The binder covers a helical stretch of the target together with the loop that runs beside it. This surface is mixed: greasy leucines sit among acidic side chains, with lysines toward one end and a few small polar residues between them. A good partner therefore has to offer oil, charge and hydrogen bonds, each in its proper place.

The target is a HicB-like antitoxin domain from a bacterial toxin-antitoxin system, in which the antitoxin holds a partner toxin in check. The binder is a nanobody, a single antibody domain that usually grips through three loops, CDR1, CDR2 and CDR3. Nothing here has been measured at the bench: structures and outcomes alike are computed, and whether any of these designs really binds is unknown.

Target sequence: MISSHHEYRGYVFTIEYVTEDPAFVVEFSDFPNIVTSGTTLSEAFQNACEALDLHLESLQKLRKRLPKPKHSLVVHTV

Starting nanobody: QVQLVETGGGSVQAGDSLTLSCAASERDPSFNIMGWYRQVPGKEREPVAALLLRAQITNYADSVEGRFTISRDNAKNTMYLRMSSLKPEDTAVYYCAAMEYQRGSISKVYWGQGTQVTVSS

Backbone model:
């Protein structure tokens, strides 16, 4: 199944339509524990950005180290 | 107005388990983070665990990771903190919080009144 690739704050995520749900399912390479989706591509994208913002904020509040982005399109274009 | 009520605190021995509950009086869809904090007298309130409501991501302070588990029952509008392998240094007043995080800041926060947890050697 073909997935669309996106980037937010240096982290890459994919959005894939899953017919079984149905839903546009988000997957972050650097945060496999983020579980989010949307009923449209646009909603999934917005939910991905929100999930990342909240996750990074909670890690910083808990004084945890942020993971470095994996090899991605953003890494090669910076 | 949302009210948060913590229950489940008490006195236990080192190595014991205890589960805290945080019941919310109503659902507020603007909340996107809930969490547990704790405070030892004379020190600042410190974060213990966070739950991102939409993504259902859990994060923990290093001092409790592997021992504490945060969870939520949406039907009961209640959040839990399961604390296992308790240590005397876990002694504190535990507070739950519900927060709206927007555009880089917390725009709204509600606190419970706190519940005492005391862990004896």

Numbering simply counts along each chain, so it differs from the usual antibody schemes. On the target, the helical stretch includes Glu50, Asp53, Leu54, His55, Glu57, Ser58, Leu59 and Lys61, and the neighbouring loop includes Asn33, Ile34, Val35 and Thr36. The starting design has no modelled pose that can be trusted, so its contacts cannot be read.

The first mutant carries two replacements, Asn32 to Arg in CDR1 and Ile57 to Ala in CDR2. What the old residues touch is unknown. The mutant is superior by the score and becomes the best design so far. It also has a readable pose: Arg32 forms a salt bridge with the target's Glu50 and rests against Leu54, while Ala57 only grazes Asn33 and His55. The new charge pairing probably helps, though the two replacements are not separated.

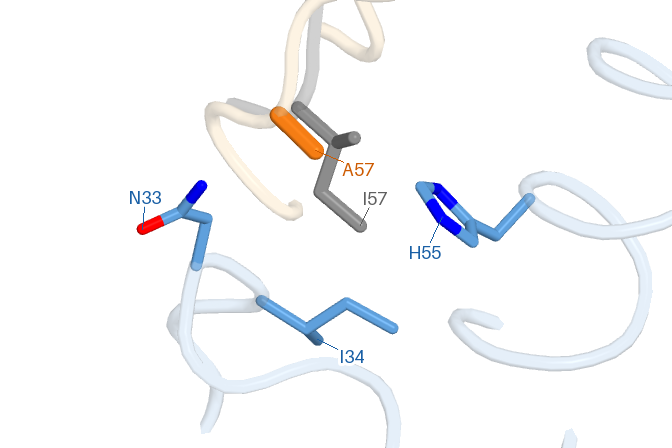
Ile57 to Ala on the binder, with the old side chain in gray, the new one in orange and the target's Asn33, Ile34 and His55 in blue. The close-ups each come from a single predicted structure, whose polar contacts are dashed; the text goes by what most predictions agree on, which may be fewer bonds.

The next mutant pairs Leu52 to Ile with Asn59 to His, both in CDR2. Leu52 lies against the target's Leu54 and His55; Asn59 hydrogen-bonds to Ser58 and leans on Leu59. Computed binding goes down sharply, and the best design so far stays as it was. The model no longer settles on a reliable pose, so there are no new contacts to read. One possible reason is that the larger histidine ring fits poorly where asparagine sat, but the pair leaves this open.

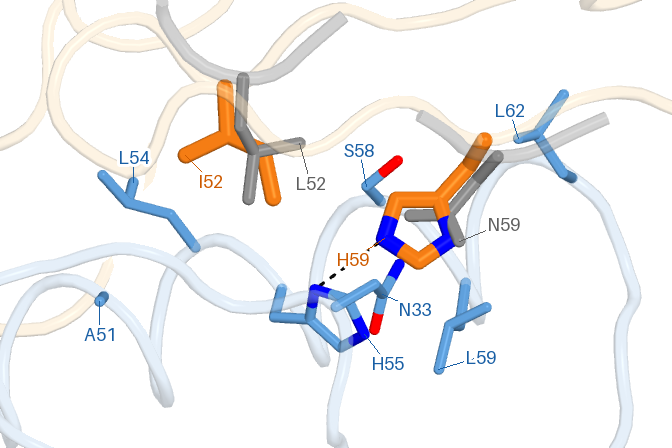
Leu52 to Ile and Asn59 to His, shown with the target's Asn33, Ala51, Leu54, His55, Ser58, Leu59 and Leu62.

Now CDR1 changes alone, Ile33 to Tyr. The isoleucine makes a greasy contact with the target's Leu54. This replacement is predicted to be very harmful and is not kept. Again no dependable pose emerges. Tyrosine is much bulkier than isoleucine, and this version of the interface may lack room for it.

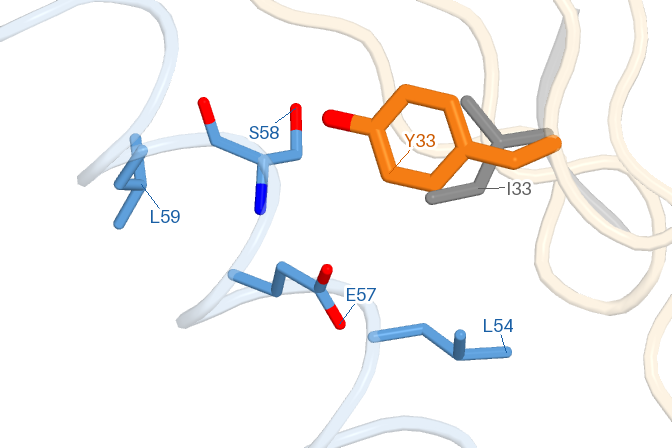
Ile33 to Tyr, laid onto the earlier design's pose, with the target's Leu54, Glu57, Ser58 and Leu59.

Another mutant takes Leu52 to Ile by itself. As before, the leucine sits against the target's Leu54 and His55. The mutant is inferior by the score, though not drastically, and leucine stays. Ile52 meets the same two target residues, so the contacts do not explain the loss. Since this change alone costs less than the earlier pair, His59 probably adds to the harm there.

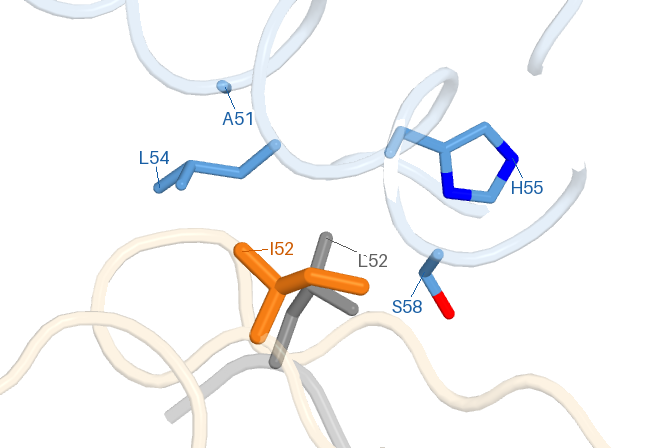
Leu52 to Ile, with the target's Ala51, Leu54, His55 and Ser58.

At the other CDR2 position, Asn59 becomes Leu. The asparagine contributes its hydrogen bond to the target's Ser58 and its contact with Leu59. The modelled interface deteriorates, and asparagine remains. Leu59 on the binder touches more of the target, reaching His55, Ser58, Leu59 and Leu62, but it cannot replace the side-chain hydrogen bond. That lost polar partner is the likely cost.

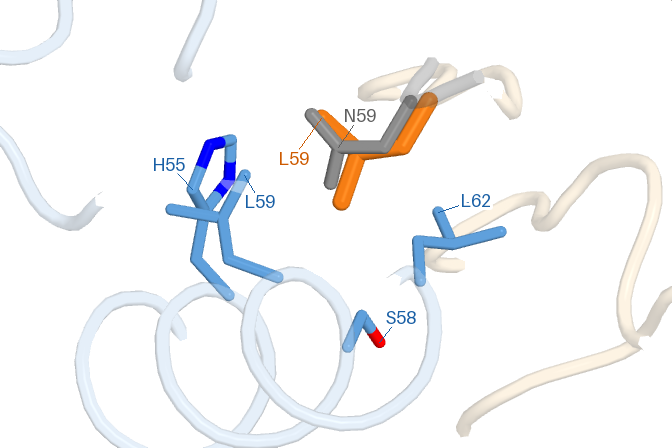
Asn59 to Leu, with the target's His55, Ser58, Leu59 and Leu62.

In CDR3, Met99 is replaced by Glu. The methionine has no lasting contact with the target. The replacement is predicted to be helpful, and Glu99 is carried forward in the best design so far. It forms a salt bridge with the target's Lys61. Opposite charges meeting where an idle side chain used to be is a simple likely reason.

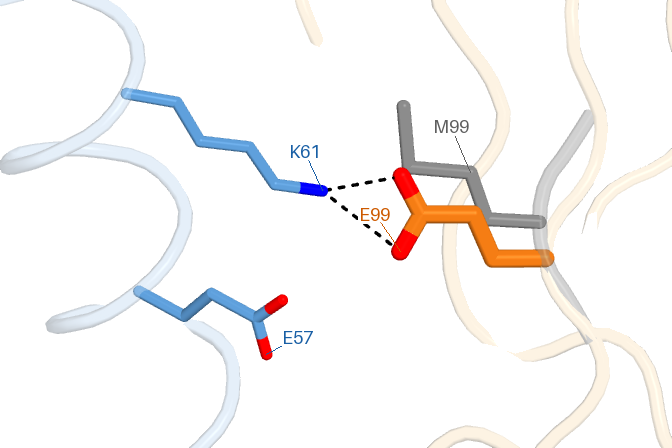
Met99 to Glu, with the target's Glu57 and Lys61.

Three replacements come together in the following mutant: Phe31 to Ile and Ile33 to Tyr in CDR1, and Ala57 to Thr in CDR2. Phe31 reaches nothing on the target, Ile33 touches Leu54, and Ala57 lightly meets Asn33 and His55. Computed binding falls a long way, and none of the three is kept. The pose remains readable: Tyr33 lies against Ser58 and Lys61, Thr57 against Asn33, and the binder's Tyr101 gains a hydrogen bond to Asp53. In exchange, the binder's Gln56 lets go of Val35 and Asn59 of Leu59. Those losses may matter, but the contacts do not settle the question.

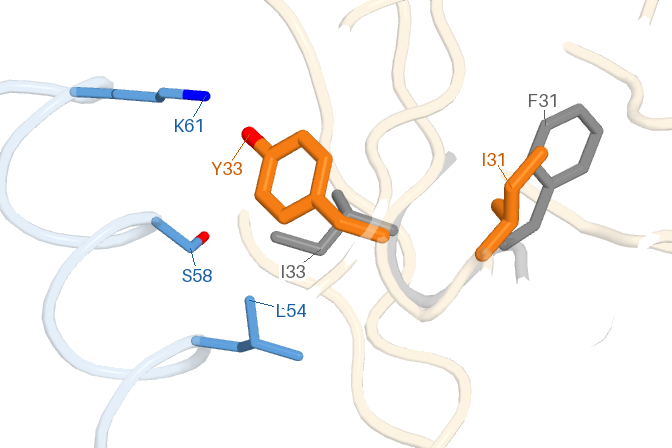
Ile33 to Tyr and Phe31 to Ile, with the target's Leu54, Ser58 and Lys61.

Ile33 to Tyr is then tried alone again, this time with Glu99 in place. The old residue still rests on the target's Leu54. The replacement is expected to hurt badly, as it did before Glu99 arrived, and isoleucine stays. The pose is once more too uncertain to read. The added bulk remains a plausible culprit in this context.

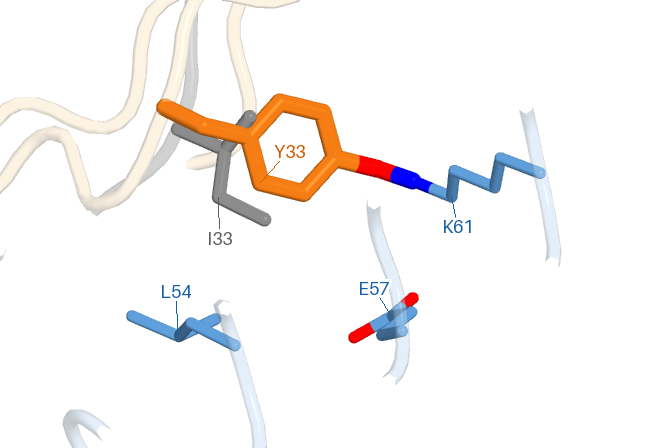
Ile33 to Tyr in the design with Glu99, shown with the target's Leu54, Glu57 and Lys61.

The next mutant combines Arg54 to Lys in CDR2 with Ile106 to Pro in CDR3. Arg54 hydrogen-bonds to the target's Asn47 and forms a salt bridge with Glu50; Ile106 has only fleeting contact with Leu54 and Glu57. The mutant is inferior by the score, and both old residues stay. Lys54 keeps the hydrogen bond to Asn47 but not the salt bridge, while Pro106 touches nothing lasting. The missing charge pairing may explain the drop, although proline's share is unknown.

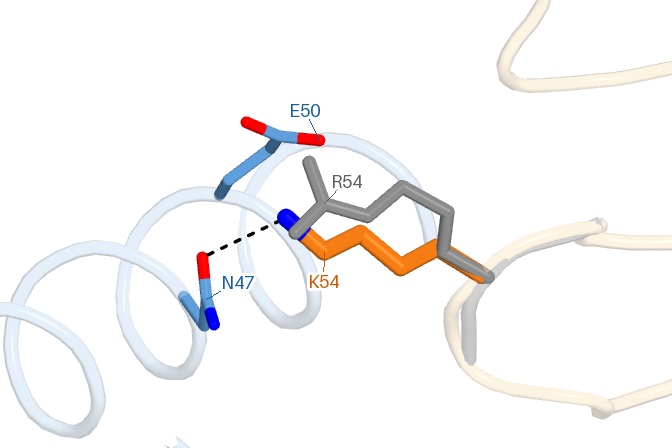
Arg54 to Lys, with the target's Asn47 and Glu50.

Phe31 to Ile comes next as a single replacement in CDR1. The phenylalanine makes no lasting contact with the target. The change is predicted to be harmless, with computed binding about level, and it is not carried forward. Ile31 makes no lasting contact either, which fits the flat result.

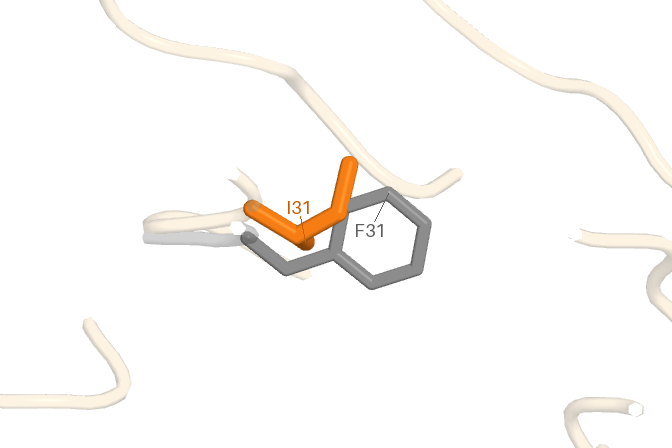
Phe31 to Ile, at a position with no target residue close enough to be drawn.

Three replacements follow in one mutant: Ile33 to Tyr, Leu52 to Ile and Ala57 to Thr. Beforehand, Ile33 touches the target's Leu54, Leu52 touches Leu54 and His55, and Ala57 makes slight contact with Asn33 and His55. The modelled interface improves, and all three replacements enter the best design so far. Tyr33 now meets Ser58 and Lys61, Ile52 meets Leu54 and Ser58, and Thr57 sits against Asn33, Ile34 and His55 while hydrogen-bonding to His55. Arg54 gains a hydrogen bond from its backbone to Thr36, though Arg32 loses its salt bridge with Glu50. Thr57's added polar contact may help, but the gain belongs to the trio: Tyr33 and Ile52 each fared worse alone in earlier designs.

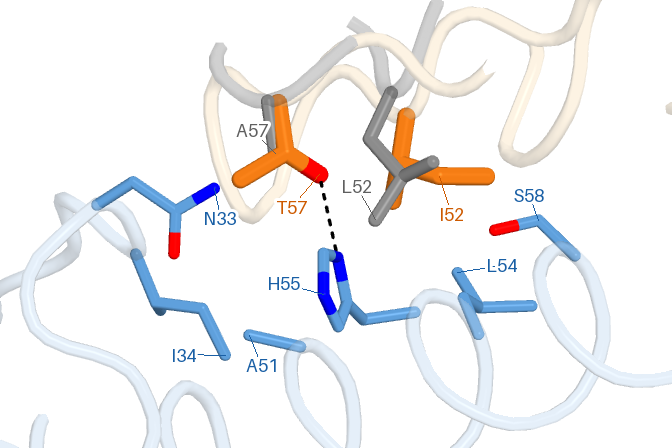
Leu52 to Ile and Ala57 to Thr, with the target's Asn33, Ile34, Ala51, Leu54, His55 and Ser58.

CDR2 is altered at three places in another mutant: Arg54 to Val, Gln56 to Ser and Asn59 to Gly. Arg54 has its salt bridge with the target's Glu50 and hydrogen bonds to Asn47 and Thr36, Gln56 lies along Val35, and Asn59 holds Ser58 and Leu59. The mutant is far inferior by the score, and nothing is kept. No trustworthy pose remains. Three smaller side chains probably give up too much contact at once, though which loss counts most cannot be told.

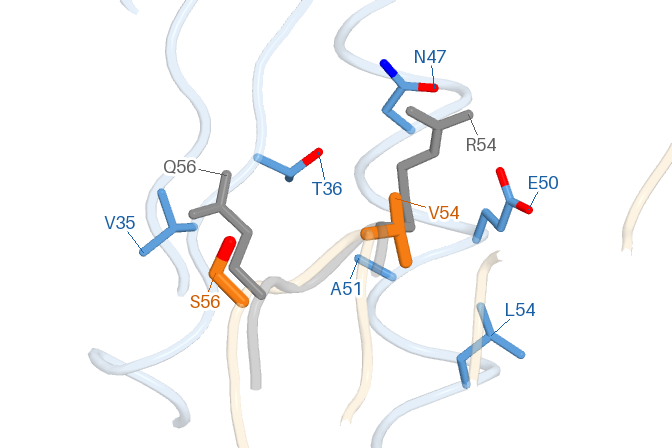
Arg54 to Val and Gln56 to Ser, with the target's Val35, Thr36, Asn47, Glu50, Ala51 and Leu54.

A further CDR2 mutant has Ala50 to Tyr, Ile52 to Pro and Thr57 to Tyr. Ala50 grazes the target's Ser58 and Leu62, Ile52 touches Leu54 and Ser58, and Thr57 has its contacts with Asn33, Ile34 and His55. The combination is predicted to be very harmful, and the best design so far is unchanged. Its pose cannot be relied on. Two large aromatic rings may simply crowd this close-fitting loop, but the replacements are not separated.

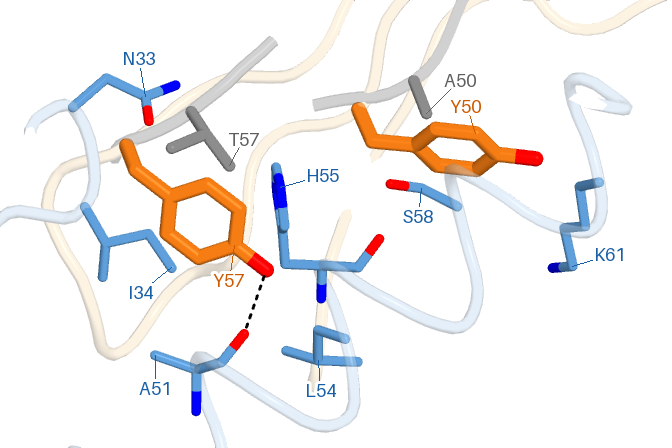
Thr57 to Tyr and Ala50 to Tyr, with the target's Asn33, Ile34, Ala51, Leu54, His55, Ser58 and Lys61.

Gln56 to Gly is tested alone. The glutamine lies along the target's Val35. Computed binding drops steeply, and glutamine stays. Gly56 has only faint contact with Asn33 and Val35; the backbone hydrogen bond from Arg54 to Thr36 also disappears, as does Tyr101's hydrogen bond to Glu50. Glycine has no side chain with which to cover Val35, a likely source of the loss.

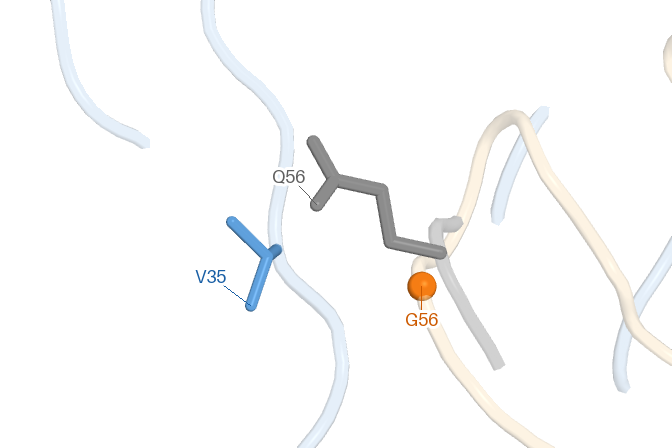
Gln56 to Gly, with the target's Val35.

The following mutant spans two loops: Arg32 to His, Tyr33 to Asn and Arg54 to Val. Arg32 touches the target's Leu54, Tyr33 touches Ser58 and Lys61, and Arg54 holds Glu50, Asn47 and Thr36. Computed binding barely moves, and none of the three is carried forward. His32 hydrogen-bonds to Glu50, Asn33 touches Leu54, and Val54 keeps its backbone hydrogen bond to Thr36 but loses the salt bridge. Tyr101 now hydrogen-bonds to Asp53 instead of Glu50. New polar contacts may be making up for the lost charge pairing.

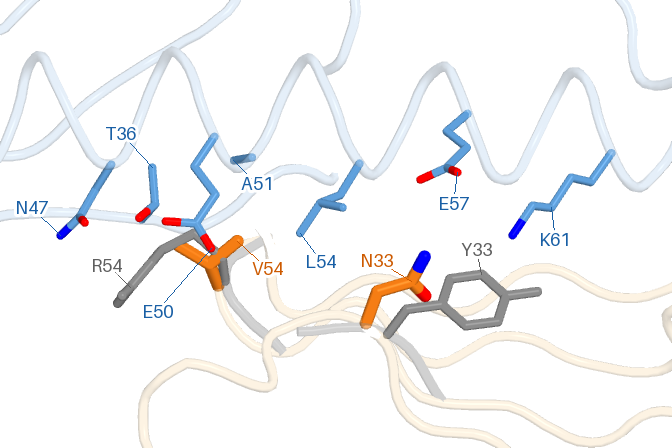
Arg54 to Val and Tyr33 to Asn, with the target's Thr36, Asn47, Glu50, Ala51, Leu54, Glu57 and Lys61.

Another mutant brings together Phe31 to Ile in CDR1 with Ile106 to Pro and Lys108 to Thr in CDR3. None of the old residues has a lasting contact with the target. The combination is superior by the score, and all three replacements are carried into the best design so far. The new residues do not touch the target either. Elsewhere, Arg32 regains its salt bridge with Glu50 and the framework residue Tyr37 gains a hydrogen bond to Lys61, while Tyr101 loses its hydrogen bond to Glu50. The restored salt bridge may contribute, but direct contacts at the replaced positions do not explain the gain.

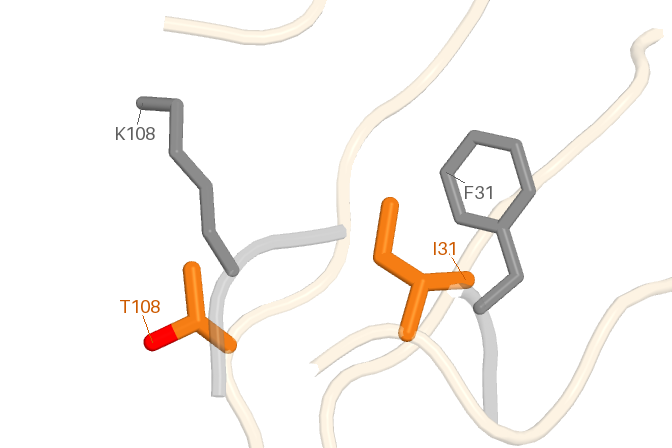
Phe31 to Ile and Lys108 to Thr, at positions with no target residue close enough to be drawn.

One more mutant changes all three loops: Tyr33 to Ala, Gln56 to Gly and Glu99 to Lys. Tyr33 rests on the target's Leu54 and Ser58, Gln56 on Val35, and Glu99 pairs with Lys61 despite lying near the like-charged Glu57. The modelled interface deteriorates severely, and all three old residues stay. No dependable pose is left. Lys99 would set positive against positive at Lys61, one likely problem, while Gly56 was already very harmful alone.

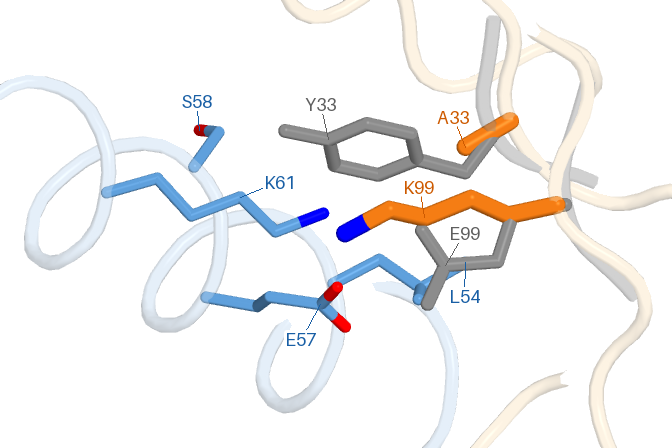
Tyr33 to Ala and Glu99 to Lys, laid onto the earlier design's pose, with the target's Leu54, Glu57, Ser58 and Lys61.

The best design overall is therefore the mutant that added Ile31, Pro106 and Thr108 to the earlier gains: Arg32, Tyr33, Ile52, Thr57 and Glu99. It is predicted to be far superior to the starting nanobody, and its modelled pose is a confident one.

Final nanobody: QVQLVETGGGSVQAGDSLTLSCAASERDPSIRYMGWYRQVPGKEREPVAALILRAQTTNYADSVEGRFTISRDNAKNTMYLRMSSLKPEDTAVYYCAAEEYQRGSPSTVYWGQGTQVTVSS

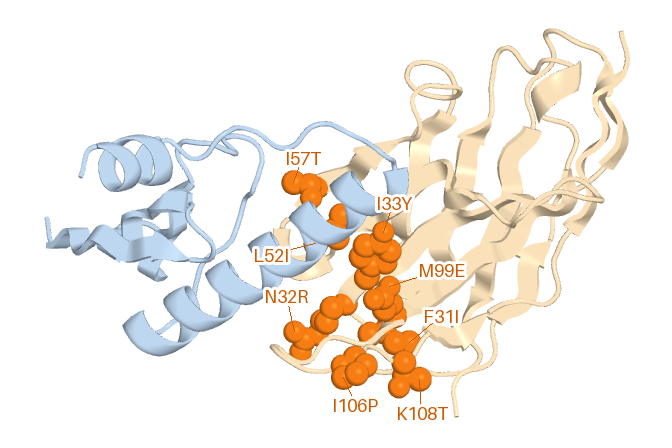
The whole final complex, with the target in pale blue, the binder in pale orange and the side chains that differ from the start as orange spheres.

What does this target want from a binder? The predictions favor a CDR2 that follows the loop and the helix closely. Position 56 gives the clearest lesson: keep glutamine against Val35, because glycine alone is very costly. Position 59 favors asparagine, which bonds to Ser58; leucine makes more contact yet scores worse, and histidine and glycine appear only in failing combinations. At position 57, threonine suits the polar edge near His55, but its benefit is seen only in company. Small alanine at position 50 looks prudent, since tyrosine there was tried only within a very harmful trio.

Charge should answer charge. Glutamate at position 99, facing Lys61, is the best-supported single gain, and lysine there is best avoided. Arginines at positions 32 and 54 both pair with Glu50 in the final model. Neither is proven essential: histidine at 32 and valine at 54 came out about even when tried together with Asn33.

Leu54 wants greasy or aromatic cover, but context decides which. Tyr33 is very harmful alone in earlier designs, yet belongs to the winning trio with Ile52 and Thr57, so these residues are best treated as a set. Positions 31, 106 and 108 lie off the interface; their joint change helps for reasons the contacts do not show. In short, the predictions favor matching Glu50 and Lys61 with opposite charges, keeping the polar contacts of CDR2, and avoiding glycine or excess bulk in that loop.